Biochemist: How does a small helical protein grip a surface that mixes acidic and polar groups with exposed backbone and a few greasy side chains? That is the problem posed by this site on a bacterial acetyltransferase, from the group that includes N-acetylases of ribosomal proteins.

The target sequence is MKIHHIAIWTFQLEEMKEFYTRYFNGSSNEKYINPKKGFESYFLHFDEGTDLELMSRTDIQNTPIEENRLGLTHFAFAFDSQEAVLRQTERLRTAGYTIAGEPRTSGDGYFESVVLDPDGNRIECVFRA

The starting 90-residue minibinder is QSESERESRQALEQVEKALRQAQANLGNPRLVRLYLAQAAFIAEHELRAQGLLEAEQRVRQAYEQIKSASSREEAAEIIRQALEVIEEQQ

Computed backbone of the complex, before any changes:
């Protein structure tokens, strides 16, 4: 059994789609719109593994993302090498994204950095040999 | 009065609330963008549907303008101008 997809509520649909497609090689479907519900979504496919669904609706609560909030804290993209993590981190920094964690080896043996997406979600770039 | 007028009033109130949340968070550019994005999304789906096209356009423009705002003062003015248009509709 595999996780098929993870979904994110966002009001920045286009910015979020661009972030994951441009910097994490996601492929987007055409935007789904349900005008009756005030709902829009994109489904993003990646080369392997879990897909990402981005959703907006007029009635969602816009609660600021805080680091120690109960619930989902982050998700991660796997890279093929430490050099790939370093290059990705600098690419995102140069593009103006927040690097919330500089590349380092974690206590559990992952070489990882943490970037914030346009909404402030924590995204790990990880490598483990 | 009519159901359409109630829907217009409710949509304008939702947009105004999001704009005021952006205004209340001028010290945090990410939050300002999130609340303006919310305002723009609601405007697209609710104000446009009610024929309030000029108000929808102004709110959408505020969200686009905020992405390149270089100061808190510029952000505050962008939000204030959007609020004026929303308040004029009420």
């Amino acid at each position: 059994m595999k996780i098929h997809h993870i979904a994110i509520w966002t009001f920045q649909l286009e910015e979020m789609k661009e972030f994951y497609t441009r910097y994490f090689n996601g492929s987007s479907n055409e935007k789904y719109i349900n005008p009756k519900k005030g709902f829009e979504s994109y489904f993003l496919h990646f080369d392997e593994g879990t897909d990402l669904e981005l959703m907006s609706r007029t009635d969602i609560q816009n609660t600021p993302i805080e680091e120690n909030r109960l619930g989902l804290t982050h998700f991660a993209f796997a890279f093929d090498s430490q050099e790939a993590v370093l290059r990705q981190t600098e690419r995102l920094r140069t593009a103006g994204y927040t690097i919330a964690g500089e590349p380092r080896t974690s206590g559990d043996g992952y070489f990882e950095s943490v970037v914030l997406d346009p909404d402030g979600n924590r995204i790990e770039c990880v490598f483990r040999a | 009065q009519s159901e359409s007028e109630r829907e217009s009033r409710q949509a304008l109130e939702q947009v105004e609330k999001a704009l005021r949340q952006a205004q209340a968070n001028l010290g945090n550019p990410r939050l300002v963008r999130l609340y303006l994005a919310q305002a723009a999304f609601i405007a697209e789906h609710e104000l446009r549907a009610q024929g309030l096209l000029e108000a929808e356009q102004r709110v959408r423009q505020a969200y686009e303008q905020i992405k390149s705002a270089s100061s808190r003062e510029e952000a505050a003015e962008i939000i204030r101008q959007a609020l004026e248009v929303i308040e004029e509709q009420q």

Structural biologist: Every structure and binding outcome here is computed, and none is measured. The binder's second helix lies across target F11, Q12, E40, T58 and N62, while its third reaches target E15. This is our working design, and a swap is kept only if it improves the prediction.

Biochemist: What does Y35->L + A37->R do to binding?

Structural biologist: It is predicted to weaken binding greatly, so we keep the starting sequence. In the binder's second helix, Y35 rests against target N62, and A37 against target F11 and Q12. The variant has no reliable docked position. Arginine may be too bulky for the alanine's space, but this pair cannot separate that from losing the tyrosine.

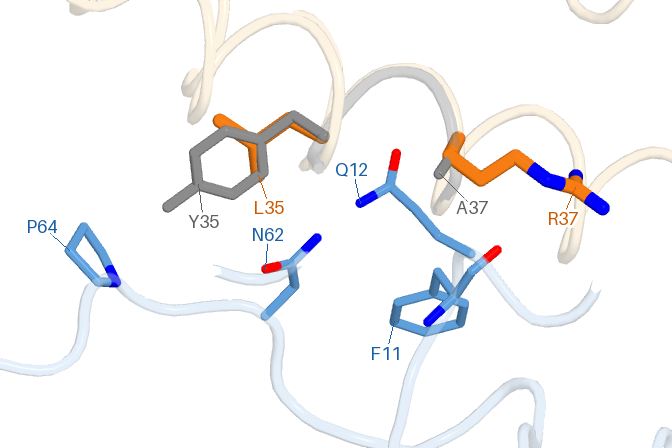
Y35->L + A37->R near target F11, Q12, N62 and P64, with old side chains in gray, new ones in orange and target residues in blue. In every panel, a dashed line is a polar contact in that particular model; a bond that most other predictions lack is treated as absent in the text.

Biochemist: If L34->T + Q38->L were made, would binding suffer?

Structural biologist: Yes, severely, by prediction, and both are dropped. Binder L34 touches target Q12 and D119, and its backbone hydrogen-bonds to target N62. One turn along, binder Q38 also bonds to N62. No convincing complex emerges after the swaps. Leucine cannot replace glutamine's hydrogen bond, and threonine is a poorer helix former, so either could contribute.

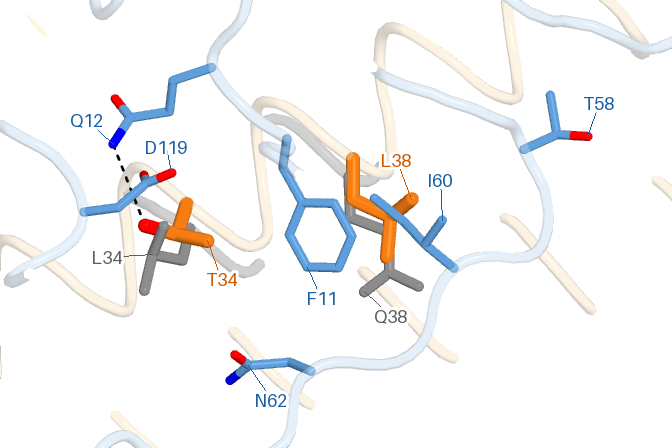
L34->T + Q38->L beside target F11, Q12, N62 and D119.

Biochemist: Could E46->Y + K67->N weaken the interaction?

Structural biologist: Yes, it likely weakens it, and the working design stays. Binder Y46 keeps the glutamate's contact with target T58 and adds a hydrogen bond. On the third helix, however, binder K67 has a salt bridge to target E15 that the short, neutral asparagine loses. That loss may outweigh the gain.

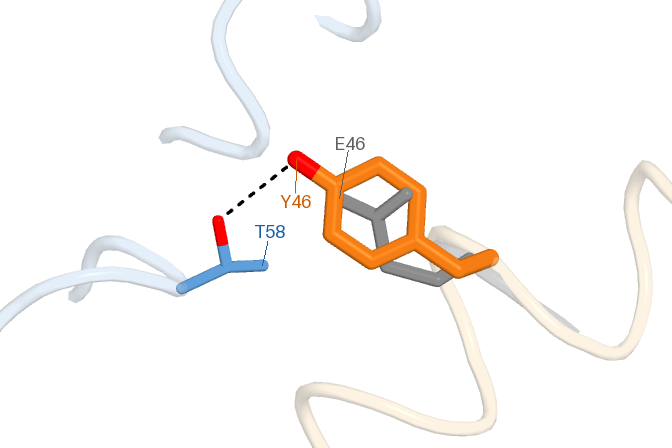
E46->Y next to target T58.

Biochemist: What does E44->R + L52->A do to binding?

Structural biologist: Nothing notable; predicted binding holds steady, so neither is kept. Binder E44 sits near the like charge of target E40. Arginine makes a salt bridge there but approaches positive target K31, perhaps trading one repulsion for another. Binder position 52, in a loop, has no lasting target contact with either residue.

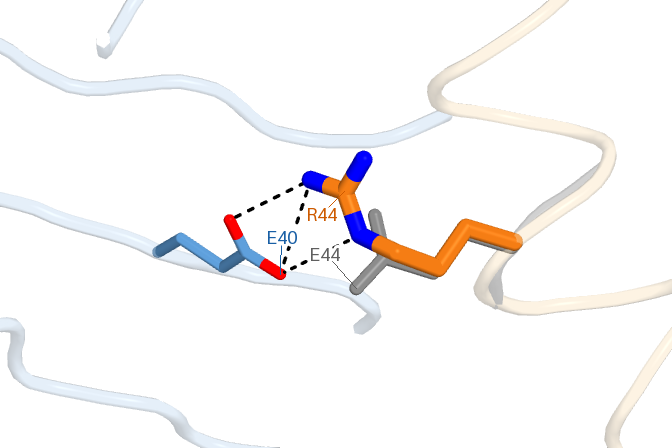
E44->R next to target E40.

Biochemist: If L34->R were made, would binding suffer?

Structural biologist: No, predicted binding actually improves, and R34 enters the working design. It gives up leucine's contact with target Q12, keeps the backbone bond to target N62, and adds hydrogen bonds to N62 and the backbone of target T63. It still lies against target D119, which binder R30 now touches too. A long hydrogen-bond donor seems to suit these polar loops better than leucine.

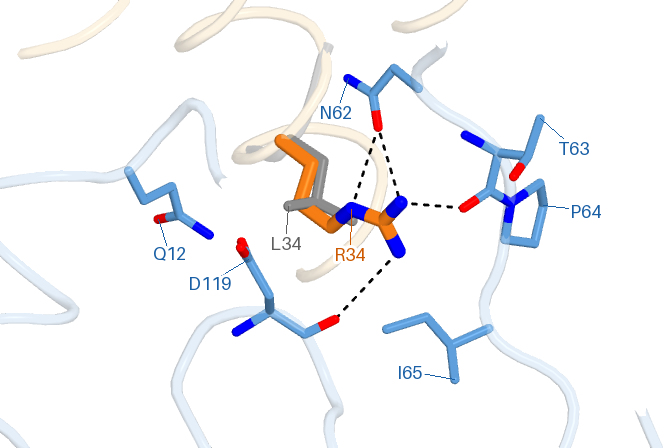
L34->R among target Q12, N62, T63 and D119.

Biochemist: Could Q38->E + K67->R weaken the interaction?

Structural biologist: Unlikely; it should stay similar, and we keep neither. Binder E38 still touches target F11 and hydrogen-bonds to target N62, though it nestles less against N62. Binder R67 only grazes target E15, and binder I42 loses touch with target T58. The salt bridge to E15 thus looks dispensable here, which makes it a less certain explanation for the E46->Y + K67->N result.

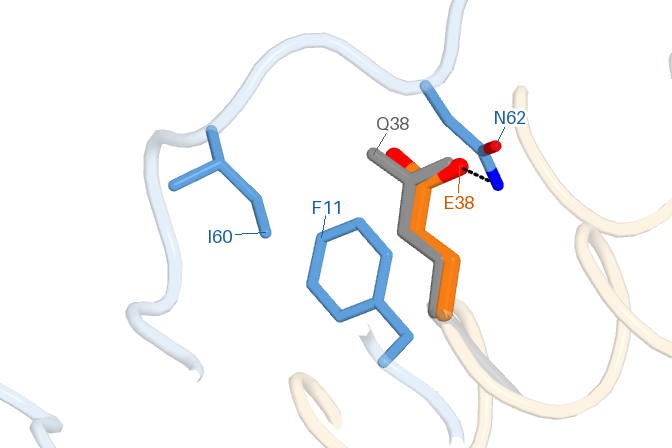
Q38->E beside target F11, I60 and N62.

Biochemist: What does F41->D + I42->D do to binding?

Structural biologist: Predicted binding falls sharply, and the pair is discarded. Binder F41 is central, touching target F11, G38, E40, S56, R57 and T58, while binder I42 meets T58. The variant cannot be placed with any confidence. The aspartates probably strip away nonpolar surface while bringing negative charge toward target E40.

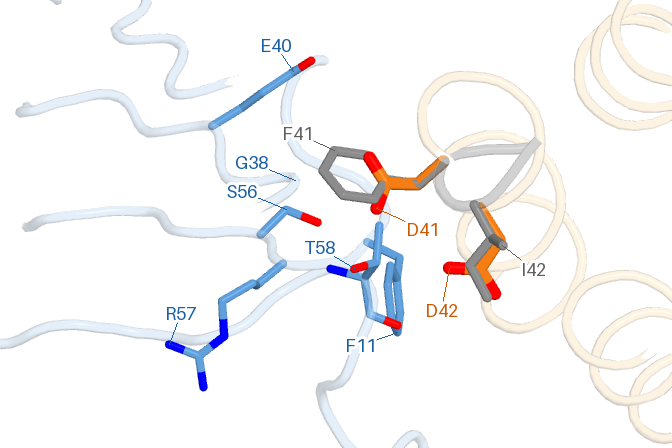
F41->D + I42->D laid onto the earlier design's pose, near target F11, E40 and T58.

Biochemist: If F41->K were made, would binding suffer?

Structural biologist: No, it is expected to hold steady, and F41 stays. Lysine covers most of the ring's contacts, hydrogen-bonds to the backbone of target G38 and forms a salt bridge with target E40. Binder H45 trades E40 for target K37 and the G38 backbone, and binder E64 nears the like charge of target E15. Apparently a long chain with a positive tip can stand in for the ring.

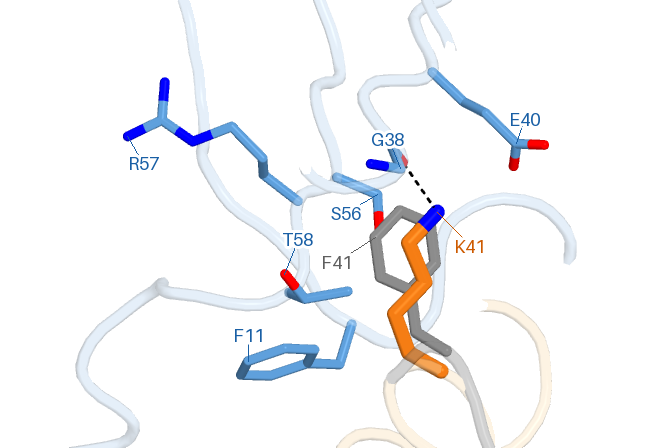
F41->K among target F11, G38, E40, S56, R57 and T58.

Biochemist: Could R34->Q weaken the interaction?

Structural biologist: Unlikely; the prediction is about the same, so R34 remains. Glutamine keeps the backbone bond to target N62 and replaces arginine's other bonds to N62 and target T63 with bonds to target D119, including its backbone. This suggests that hydrogen bonding matters more here than positive charge.

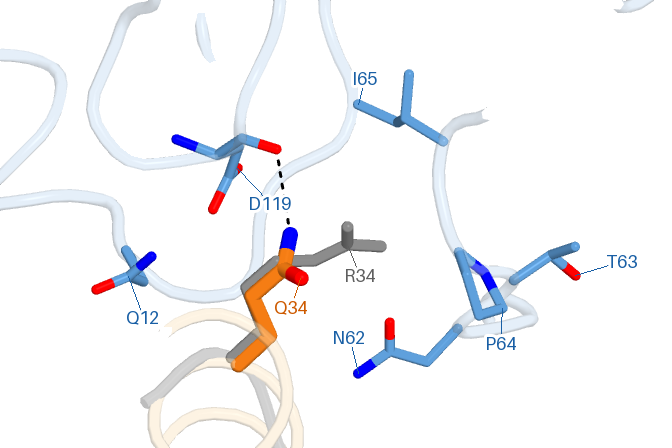
R34->Q among target N62, T63 and D119.

Biochemist: What does E44->L + Y63->N do to binding?

Structural biologist: Little changes in the prediction, and neither swap is adopted. Binder L44 removes the repulsion with target E40 but hardly reaches it. On the third helix, binder Y63 hydrogen-bonds to target Q12 and E15, whereas asparagine makes no stable contact. Either a gain offsets a loss, or both positions matter little.

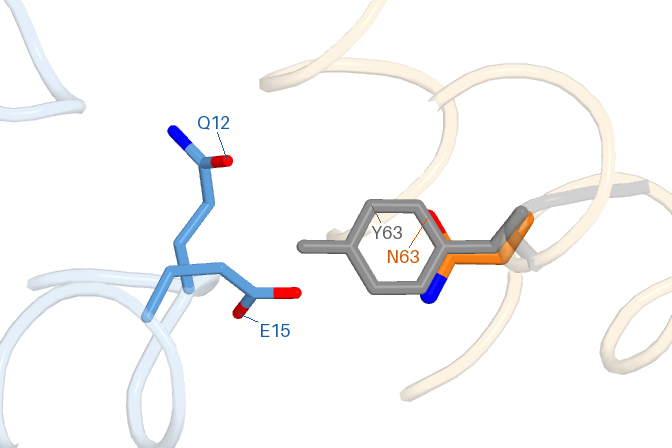
Y63->N near target Q12 and E15.

Biochemist: If R34->A + Q38->K were made, would binding suffer?

Structural biologist: Yes, the modelled loss is large, and the working design stands. Binder A34 merely brushes the target, losing the bonds to target N62 and T63. Binder K38 keeps target F11 but loses N62, and binder Y35 loses its bond to the N62 backbone. The network around that asparagine unravels, which plausibly explains the drop.

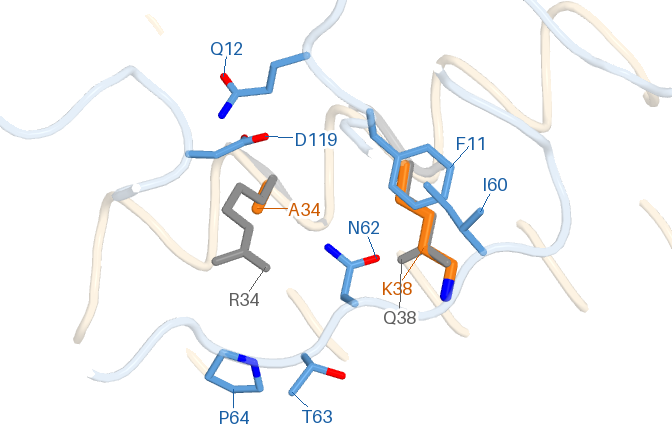
R34->A + Q38->K near target F11, N62, T63 and D119.

Biochemist: Could R30->I + H45->Y weaken the interaction?

Structural biologist: Unlikely; it should strengthen it, and both join the working design. Binder I30 gives up a hydrogen bond to target T98 and sits against target D119 and G120. Further along the helix, binder Y45 keeps histidine's contacts, including the hydrogen bond to target E40, and also reaches target P35. Binder I42 loses target T58. Added nonpolar contact may explain the gain, though neither swap can be credited alone.

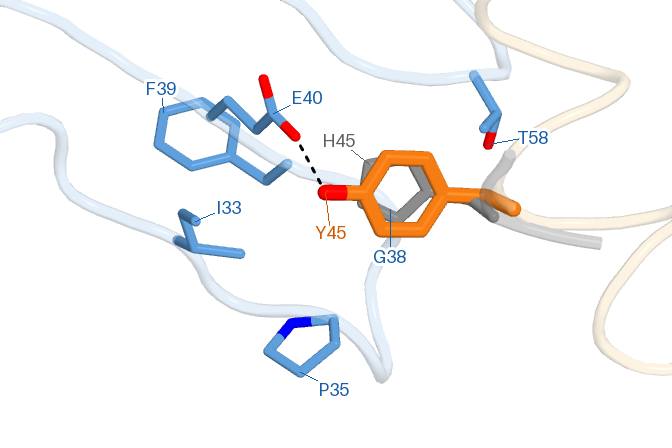
H45->Y among target P35, G38, E40 and T58.

Biochemist: What does F41->Y + E44->K do to binding?

Structural biologist: It strengthens predicted binding, and both are carried forward. Binder Y41 keeps the ring's contacts and adds hydrogen bonds to the backbone of target G38, E40 and S56. Binder K44 forms a salt bridge with target E40, though it lies near target K31. Since the similar E44->R brought no gain in its pair, I suspect the hydroxyl, but these swaps are not separated.

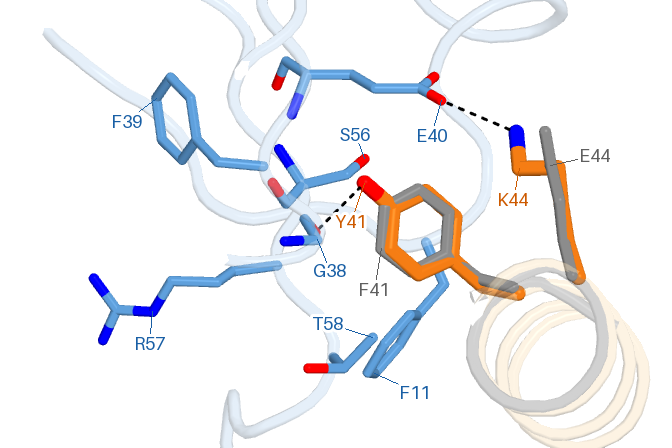
F41->Y + E44->K around target G38, E40 and S56.

Biochemist: If Y35->S + Y41->E were made, would binding suffer?

Structural biologist: Yes, heavily in the model, so both tyrosines stay. Binder E41 loses the ring's packing and backbone bonds and puts a negative charge beside target E40. Binder S35 hydrogen-bonds to target N62 but no longer lies against it, and binder R34 loses its backbone bond to N62, although binder Q21 gains a bond there. Both halves of the interface are disturbed, so the blame may be shared.

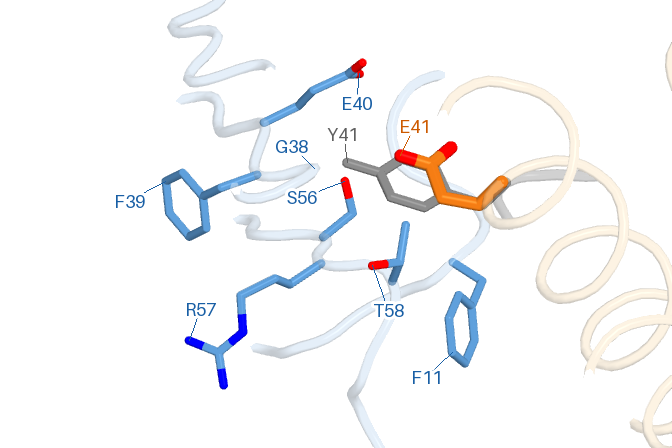
Y41->E among target F11, G38, E40 and S56.

Biochemist: Could R34->A + E46->D weaken the interaction?

Structural biologist: Yes, it likely does, and neither is kept. Binder A34 retains only the backbone bond to target N62, losing arginine's reach to target T63 and D119. Binder position 46 scarcely meets target T58 with either acid, and binder Y63 loses its packing against target Q12. Shortening residue 34 is the likelier cause.

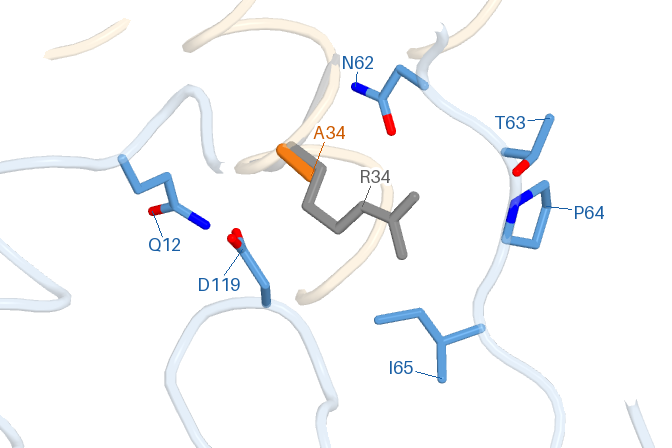
R34->A near target N62, T63 and D119.

Biochemist: What does A37->R do to binding?

Structural biologist: It greatly weakens predicted binding, and A37 stays. The binder's alanine fits against target F11 and Q12, and with arginine no dependable complex is found. Crowding is the probable reason. This swap alone could account for the Y35->L + A37->R result, leaving the effect of Y35->L unknown.

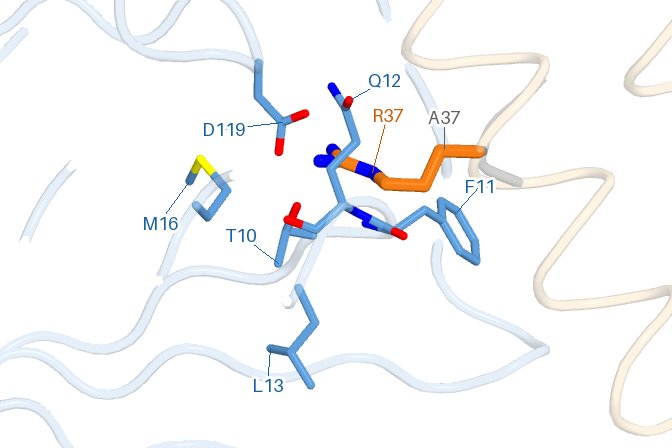
A37->R laid onto the earlier design's pose, near target F11 and Q12.

Biochemist: Which design comes out best overall?

Structural biologist: The one carrying R30->I + L34->R + F41->Y + E44->K + H45->Y. It is predicted to bind far better than the start, with a confidently modelled interface.

Its sequence is QSESERESRQALEQVEKALRQAQANLGNPILVRRYLAQAAYIAKYELRAQGLLEAEQRVRQAYEQIKSASSREEAAEIIRQALEVIEEQQ

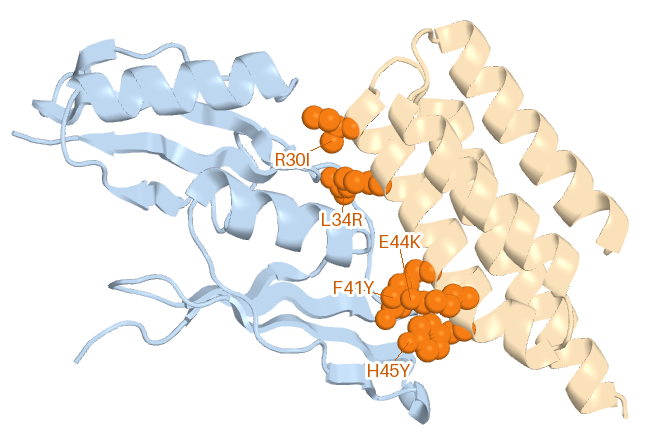
The whole final complex, with the target in pale blue, the binder in pale orange and side chains that differ from the start as orange spheres.

Biochemist: So what does this target want from a binder?

Structural biologist: The predictions favor an interface carried by the second helix. Binder position 34 wants a long hydrogen-bonding side chain, arginine or glutamine, for the loops bearing target N62 and D119. Binder Y35 and Q38 support the hold on N62, with glutamate apparently tolerated at 38. Binder position 37 should stay small against target F11 and Q12.

Binder position 41 wants a ring or a long lysine, and the best design has tyrosine bonding to the target's backbone, with K44 and Y45 engaging target E40. Those swaps, like I30, show their benefit only in pairs. The third helix's contacts seem more negotiable.

The predictions argue against arginine at binder position 37 and, on the evidence of paired swaps, against acids at 41, short side chains at 34, and changes that break the hydrogen bonds around target N62.